# Mutations in a minibinder against a DUF4168 protein

The target is a DUF4168 domain-containing protein from Catalinimonas alkaloidigena, possibly a single domain of it.

Target sequence: MLVAIWVGICGGLVIAQTPPAEPVETPPVTYSQQELKQFALAVNRVNEIEQNANKRSLRAIEEENLNLDRFNEIVEFQQQQASGETLVSDSTMLPTEEELAAFTKAGEQINQIRTEVTSQIVRAIRRTGLEPEKFQEILLAYQQSPELQKQIDKMMGQENTTVAP

Starting binder sequence: SKEKIIEQIREIIKSMIKNPDKISPEAFEELIELLEELKEEFGDDDDDEAFDEFLFQLLSVRQSKDKEDKKIYLVILQFYINKLER

The predicted pose of the binder on its target:
């Protein structure tokens, strides 16, 4: 099936009329029910880890006397600086030196949180029985396939909680 | 170019931040395509962790039921976009 096999070696005419080369087996484009159940469980665990990380990140911003909207305004200011277009029409949009120090400190904490989260996610994926590479493969397919989204979201609802938007 | 792809990603995320409860499926698809293009054309082994971070956070945006949580994820993603230009 996977390998061309010498079926008949009798006679030269038979050799000239040997069956076509065996069909090339392509990898399956679908995933087993076990793989999809493991993926759904992993997604639920990733969501929990990310939600906790989000709360920690918002806390880090707020501890520096910034709020999320102001933090984002400073992110956008830095993007304008990097593009070489620094047109600020309102002085309240310019970060103060104090705000820049707060932004830097919160950003450092967020970076530390994200480093921890990546490790946590890899471990959580492996605990379901999936290798991270397989999880990433299914994740990319999931995000691009409405049919797979419907299938997996149903499984996630069976495991508890999440109605995917 | 790399800078052009990153700018497209930045604009999509800015749009999502403005209306976190009205993010279309097409916006997610476009963002994923741009991220894949960025990784395949300009990524190296050092960038794999950054790509994974984006992908996991986008999953969380998609799965979140709360628009305020979506906004937090998206602001953090925008914060990390600045690292991709370096």
């Amino acid at each position: 099936m996977l390998v061309a096999i010498w079926v008949g070696i009798c006679g030269g005419l038979v050799i000239a009329q040997t069956p076509p080369a065996e069909p090339v087996e392509t990898p399956p484009v679908t995933y087993s029910q076990q793989e999809l159940k493991q993926f759904a469980l992993a997604v639920n665990r990733v969501n929990e880890i990310e939600q906790n990380a989000n709360k920690r990140s918002l806390r880090a911003i707020e501890e520096e006397n910034l709020n999320l909207d102001r933090f984002n305004e400073i992110v956008e200011f830095q993007q304008q600086q990097a593009s070489g277009e620094t047109l600020v029409s309102d002085s309240t949009m310019l970060p103060t030196e104090e705000e820049l120090a707060a932004f830097t400190k919160a950003g450092e904490q967020i970076n530390q949180i994200r480093t921890e989260v990546t490790s946590q996610i890899v471990r959580a994926i492996r605990r379901t029985g999936l290798e991270p590479e397989k999880f990433q493969e299914i994740l990319l397919a999931y995000q691009q396939s409405p049919e797979l989204q419907k299938q997996i979201d149903k499984m996630m609802g069976q495991e508890n909680t999440t109605v995917a938007p | 170019s790399k800078e052009k792809i990153i700018e497209q990603i930045r604009e999509i995320i800015k749009s999502m931040i403005k209306n976190p409860d009205k993010i279309s499926p097409e916006a997610f698809e476009e963002l994923i395509e741009l991220l894949e293009e960025l990784k395949e054309e300009f990524g190296d082994d050092d960038d794999d962790e950054a790509f994974d971070e984006f992908l996991f956070q986008l999953l969380s945006v998609r799965q979140s039921k709360d628009k305020e949580d979506k906004k937090i994820y998206l602001v953090i993603l925008q914060f990390y976009i600045n690292k991709l230009e370096r």

All structures here are computed, and every effect on binding is a prediction drawn from them, not a measurement.

1. The binder's Tyr73, on helix 4, is mutated to Ser. The tyrosine lies against target Glu50 and Asn54 and hydrogen-bonds to the backbone of target Gln51. The modelled interface improves, and this mutant becomes the parent. Serine trades those contacts for a hydrogen bond to Asn54, which suggests that a small hydroxyl side chain suits this polar patch better than a bulky ring.

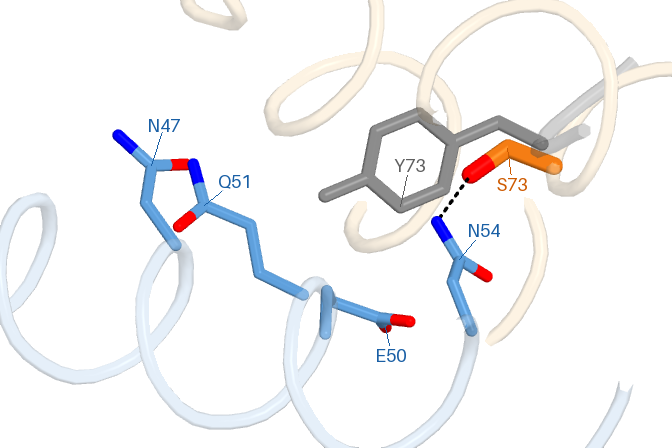
Binder Tyr73 to Ser beside target Asn47, Glu50, Gln51 and Asn54, with the old side chain gray, the new one orange and target residues blue. Each close-up shows one of several predicted models, with close polar atoms joined by dashes; the text counts only contacts that most of the models share.

2. Binder Asp69, also on helix 4, is changed to Gln. Its backbone hydrogen-bonds to target Asn54. The calculation finds no real difference, so the parent stays. Glutamine keeps that bond, adds another to Asn54 and rests against target Gln51 and Asn54. Extra polar contacts may gain little where they only replace bonds to water.

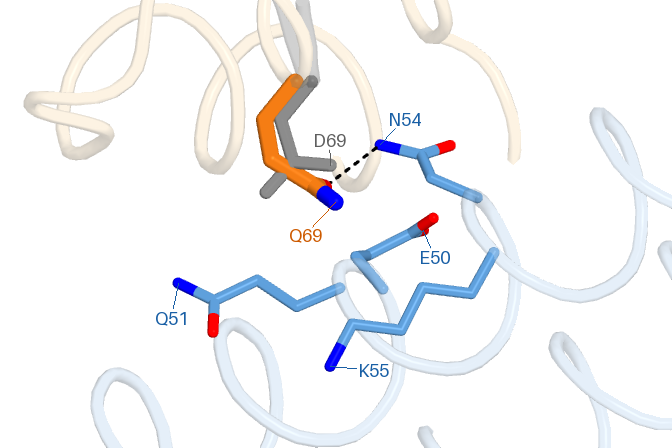
Binder Asp69 to Gln, with target Glu50, Gln51, Asn54 and Lys55.

3. This mutant combines Asp46 to Glu and Leu55 to Met on helix 3 with Gln78 to Asn on helix 4. Asp46 has no lasting target contact, Leu55 meets target Leu140, and Gln78 touches target Val75 and hydrogen-bonds to target Gln79. The set is predicted to be harmless but no help, and is dropped. Glu46 remains uninvolved, Met55 only grazes the target, and Asn78 bonds to target Asn72 as well as Gln79. Small gains and losses may cancel.

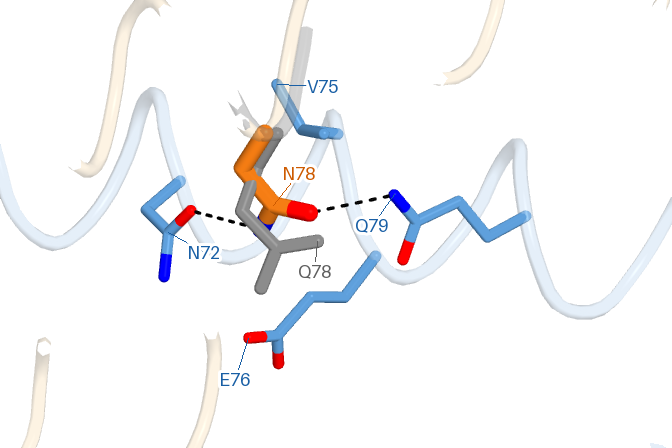
Binder Gln78 to Asn, with target Asn72, Val75, Glu76 and Gln79.

4. The mutation is Asp69 to Ile, at the binder residue whose backbone bonds to target Asn54. It is predicted to impair binding and is discarded. Isoleucine leans on target Lys55, and the backbone bond disappears. Since glutamine is tolerated, the negative charge seems dispensable; more likely, a branched nonpolar side chain sits poorly against this polar surface.

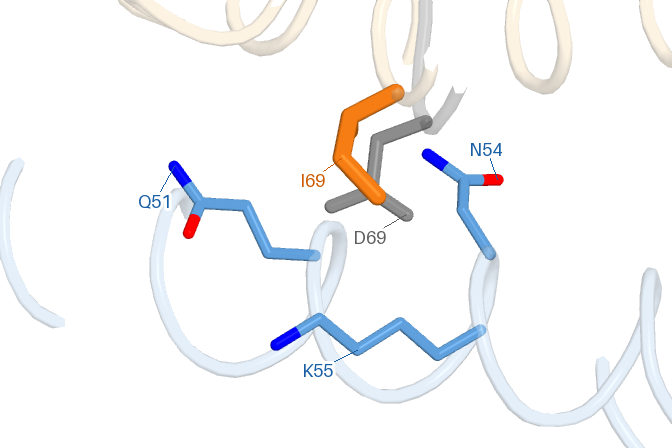
Binder Asp69 to Ile, with target Gln51, Asn54 and Lys55.

5. Glu36 to Leu, Asp52 to Ile and Asn82 to Trp are made together, on binder helices 2, 3 and 4. Glu36 hydrogen-bonds to target Gln144, Asp52 to target Gln136, and Asn82 to target Gln79 and the backbone of target Val75. The mutant is level with the parent by the score and is not kept. Leu36 barely reaches the target, Ile52 meets target Trp6 and Gln136, and Trp82 lies on target Gln78, Gln79 and Phe103. The new packing may just offset the lost hydrogen bonds.

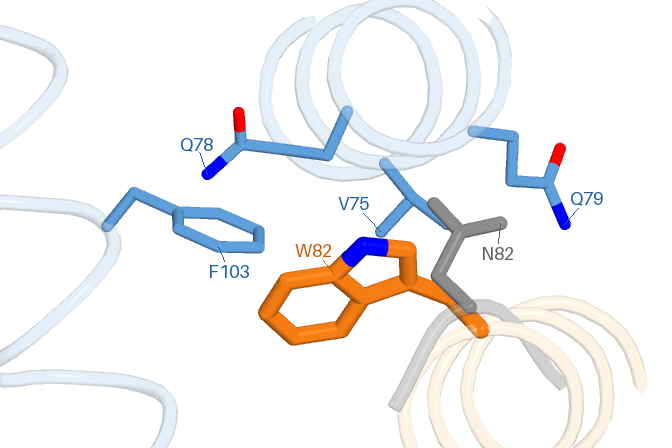
Binder Asn82 to Trp, with the old binder laid onto the new pose, beside target Val75, Gln78, Gln79 and Phe103.

6. Binder Glu49, a helix 3 residue that only brushes target Thr118, is mutated to Asp. Predicted binding is essentially unchanged, and the parent stands. The shorter side chain makes no persistent contact, and there was probably little to lose.

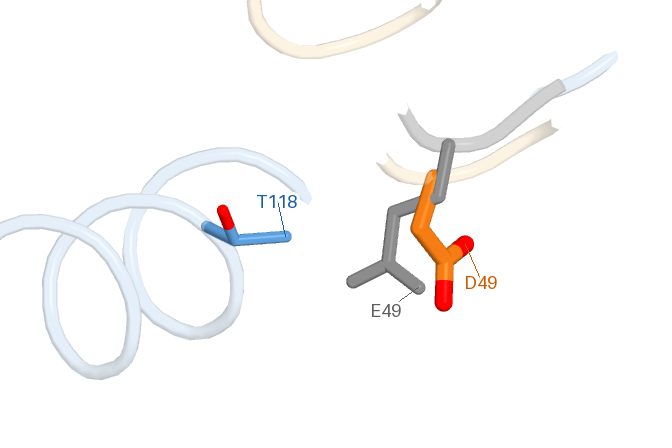
Binder Glu49 to Asp, with target Thr118.

7. Gln78 to Asn is now made alone, replacing the binder side chain that touches target Val75 and bonds to target Gln79. The calculation neither favors nor disfavors it, and it is set aside. Asparagine keeps both partners, adds a backbone bond to Gln79 and also bonds to target Asn72. Either amide appears to serve here.

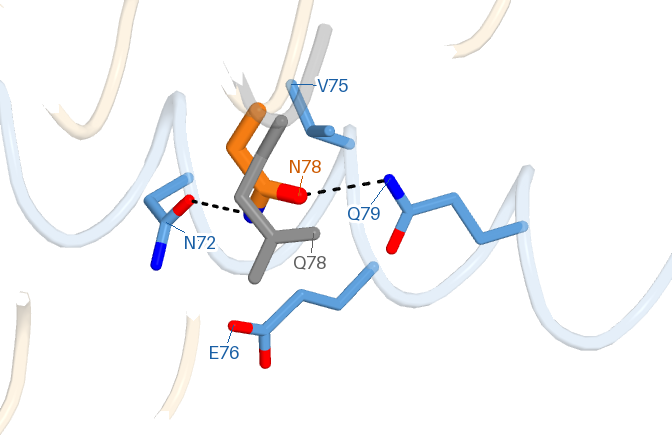
Binder Gln78 to Asn, with target Asn72, Val75, Glu76 and Gln79.

8. The binder receives Leu55 to Gln, along with Glu68 to Leu and Ile72 to Val on helix 4. Leu55 rests on target Leu140, Glu68 skims target Leu68, and Ile72 contacts target Asn54, Leu58 and Leu68. The modelled interface is about as good as before, so the parent remains. Gln55 touches the target only lightly, the new leucine reaches target Leu58, and Val72 keeps the partners of isoleucine. Packing gained on helix 4 may balance that lost on helix 3.

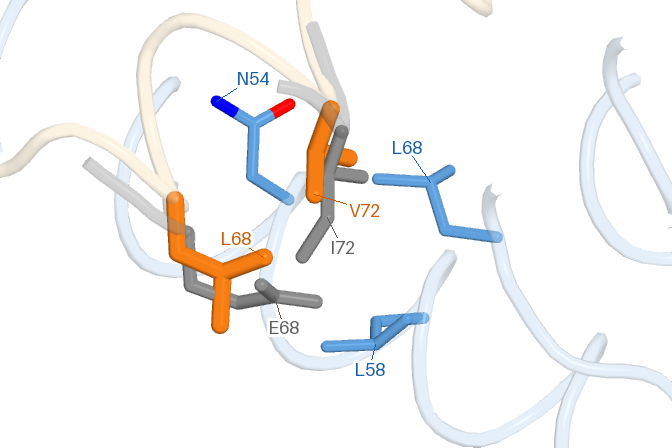
Binder Ile72 to Val and Glu68 to Leu, with target Asn54, Leu58 and Leu68.

9. Glu26 to Phe on helix 2 joins Glu49 to Leu and Phe51 to Met on helix 3. Glu26 has no regular target partner, Glu49 grazes target Thr118, and Phe51 touches target Leu140. No net effect is predicted, and the mutations are not retained. None of the new side chains holds a contact, and binder Tyr80 loses its links to target Asn111 and Arg114. Fresh packing by binder Glu53 and Leu55, on target Arg114 and Gln136 respectively, may compensate.

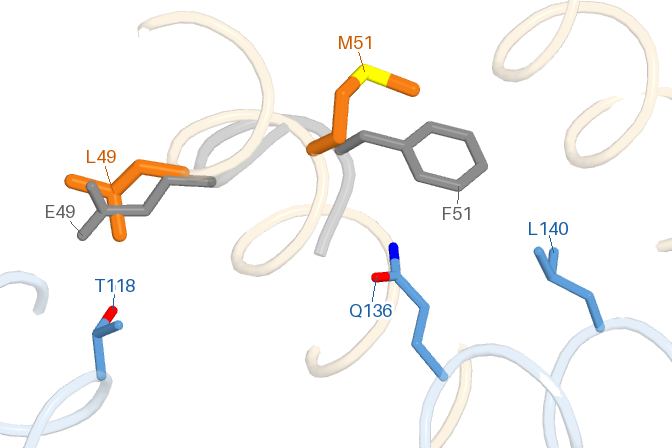
Binder Phe51 to Met and Glu49 to Leu, with target Thr118, Gln136 and Leu140.

10. Binder Ser60, which sits on helix 3 against target Glu50, is mutated to Phe. The result is a tie by the score, leaving the parent in place. The ring spreads over target Asn47, Glu50 and Gln51, while binder Gln63 and Asp69 gain hydrogen bonds to target Asp153 and Gln51, respectively. There is evidently room, but covering polar groups with a nonpolar ring may bring little reward.

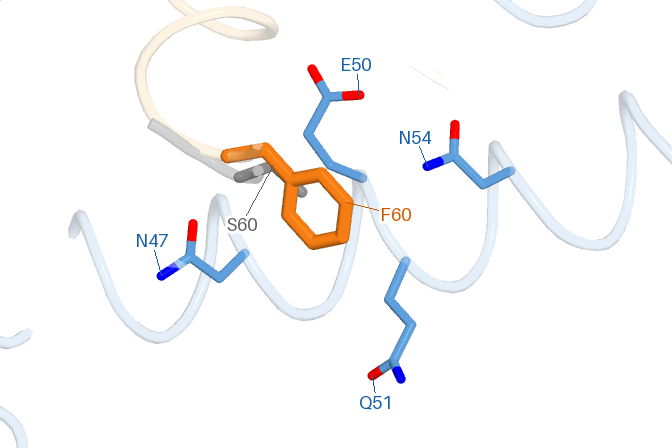
Binder Ser60 to Phe, with target Asn47, Glu50, Gln51 and Asn54.

11. This mutant carries Glu26 to Met, Glu53 to Gln and Asp69 to Phe. Glu26 makes no stable target contact, and the backbone of Asp69 bonds to target Asn54. Glu53, on helix 3, forms a salt bridge with target Arg114 and a hydrogen bond with target Thr118, though it lies near the like charge of target Glu50. The modelled interface deteriorates, and the parent is kept. Met26 stays uninvolved, Gln53 hydrogen-bonds to Arg114 and Thr118, and Phe69 retains the backbone bond while covering target Glu50, Gln51 and Asn54. Binder Lys83 loses its bond to target Asn111. The missing salt bridge or another nonpolar residue at 69 could be responsible, but their effects cannot be separated.

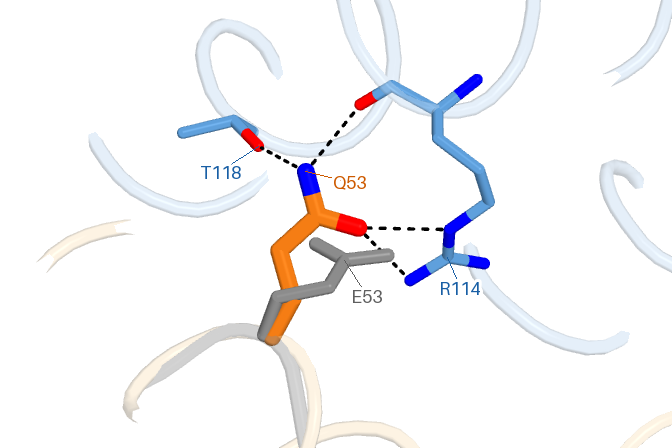
Binder Glu53 to Gln, with target Arg114 and Thr118.

12. Asp52 to Ile is made by itself, removing a binder carboxylate that hydrogen-bonds to target Gln136. The mutation is predicted to be harmless, without benefit, and is not adopted. Isoleucine barely meets Gln136, so the original bond probably contributes little.

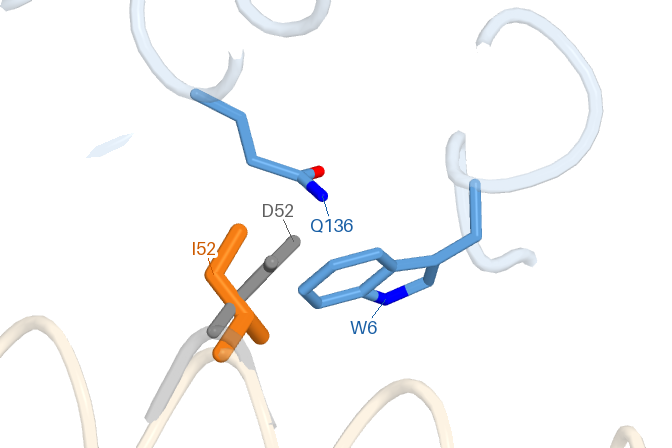
Binder Asp52 to Ile, with target Trp6 and Gln136.

13. Lys14 to Arg, Pro25 to Tyr and Phe56 to Asn are combined, on binder helices 1, 2 and 3. Lys14 lies against target Glu76, Pro25 has no consistent target contact, and Phe56 rests on target Ile121 and Phe135. The calculation favors this mutant, which becomes the parent. Arg14 stays on Glu76 and adds a hydrogen bond to target Gln79, and Tyr25 reaches target Pro146 and Gln149. Asn56 gives up Phe135, keeps Ile121 and takes over the bond to target Gln136 from binder Asp52. Wider coverage at the edges may explain the gain, though no single mutation can be credited.

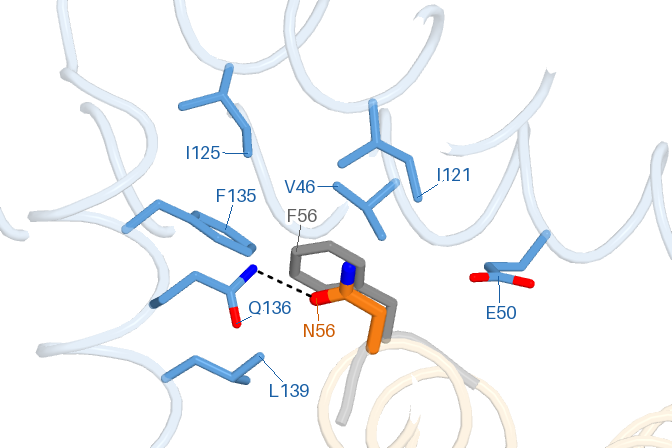
Binder Phe56 to Asn, with target Val46, Glu50, Ile121, Ile125, Phe135, Gln136 and Leu139.

14. The mutations are Leu55 to Tyr, Asp69 to Leu and Ser73 to Tyr. In the current parent, Leu55 contacts target Leu139 and Leu140, while Asp69 and Ser73 both hydrogen-bond to target Asn54. The mutant is far inferior by the score and is discarded. Its placement on the target is too uncertain for new contacts to be read. Removing both polar side chains beside Asn54 is a plausible cause, in keeping with mutants 1 and 4, and tyrosine may also crowd position 55.

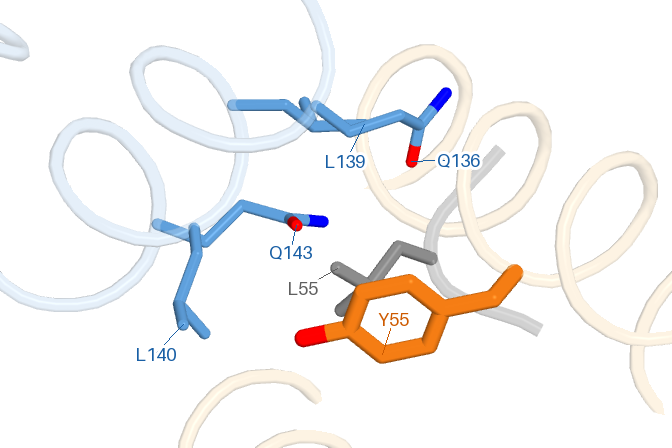
Binder Leu55 to Tyr, with the mutant laid onto the parent's pose, beside target Gln136, Leu139, Leu140 and Gln143.

15. Arg14 to Gln, Arg62 to Ala and Gln78 to Leu are made together. In the parent, Arg14 touches target Glu76 and bonds to target Gln79. Arg62, on helix 3, bonds to target Gln149 and forms a salt bridge with target Asp153. Gln78 touches target Val75 and bonds to target Asn72, Glu76 and Gln79. The combination is predicted to be harmful, and the parent stays. Gln14 bonds to Asn72 and Glu76, but Ala62 loses contact, Leu78 keeps only Val75, and binder Asn82 no longer bonds to Gln79. Loss of these polar links probably matters, although the share of each mutation is unknown.

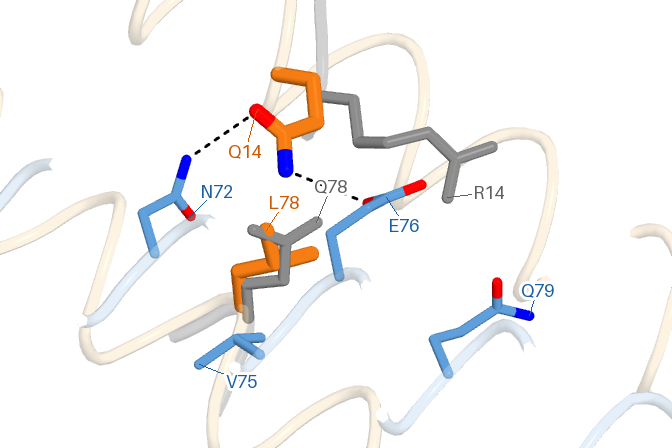
Binder Gln78 to Leu and Arg14 to Gln, with target Asn72, Val75, Glu76 and Gln79.

The best design overall is mutant 13, which carries Lys14 to Arg, Pro25 to Tyr, Phe56 to Asn and Tyr73 to Ser and is predicted to bind better than the starting design.

Final binder sequence: SKEKIIEQIREIIRSMIKNPDKISYEAFEELIELLEELKEEFGDDDDDEAFDEFLNQLLSVRQSKDKEDKKISLVILQFYINKLER

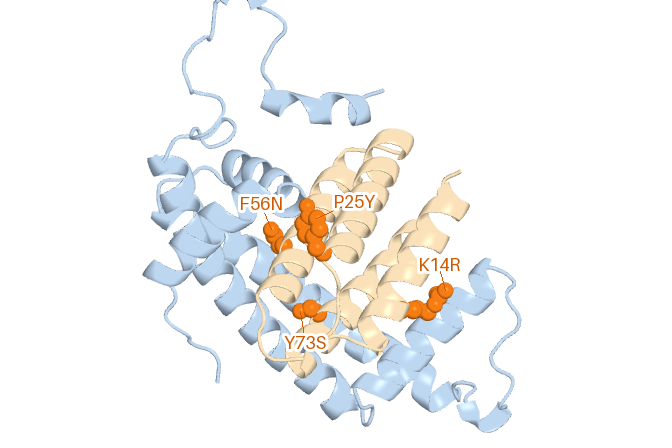
The whole final complex, with the target pale blue, the binder pale orange and side chains that differ from the start as orange spheres.

The predictions favor a binder that lays nonpolar side chains from helices 3 and 4 on the target's hydrophobic patches. Binder Leu55 and Leu59 cover the area around target Leu139, Ile72 meets target Leu58 and Leu68, and Val75 and Phe79 sit by target Phe71. Position 55 accepts Met or Gln, and 72 accepts Val, at least alongside other mutations. Positions 59, 75 and 79 are never varied, so their importance is inferred from the models alone.

Around these patches, the calculation favors polar partners. Target Asn54 is best served by a small serine at binder position 73 and Asp or Gln at 69. The region of target Gln79 suits an amide at binder position 78. Binder Glu53 and Arg62 supply opposite charges to target Arg114 and Asp153, while Arg14, Tyr25 and Asn56 are supported only as a group.

The predictions argue against Ile at 69, and probably other nonpolar residues there, against a return to tyrosine at 73, and against removing the polar links at 14, 62 and 78 together. Extra contacts alone, such as those of phenylalanine at 60, bring no predicted gain.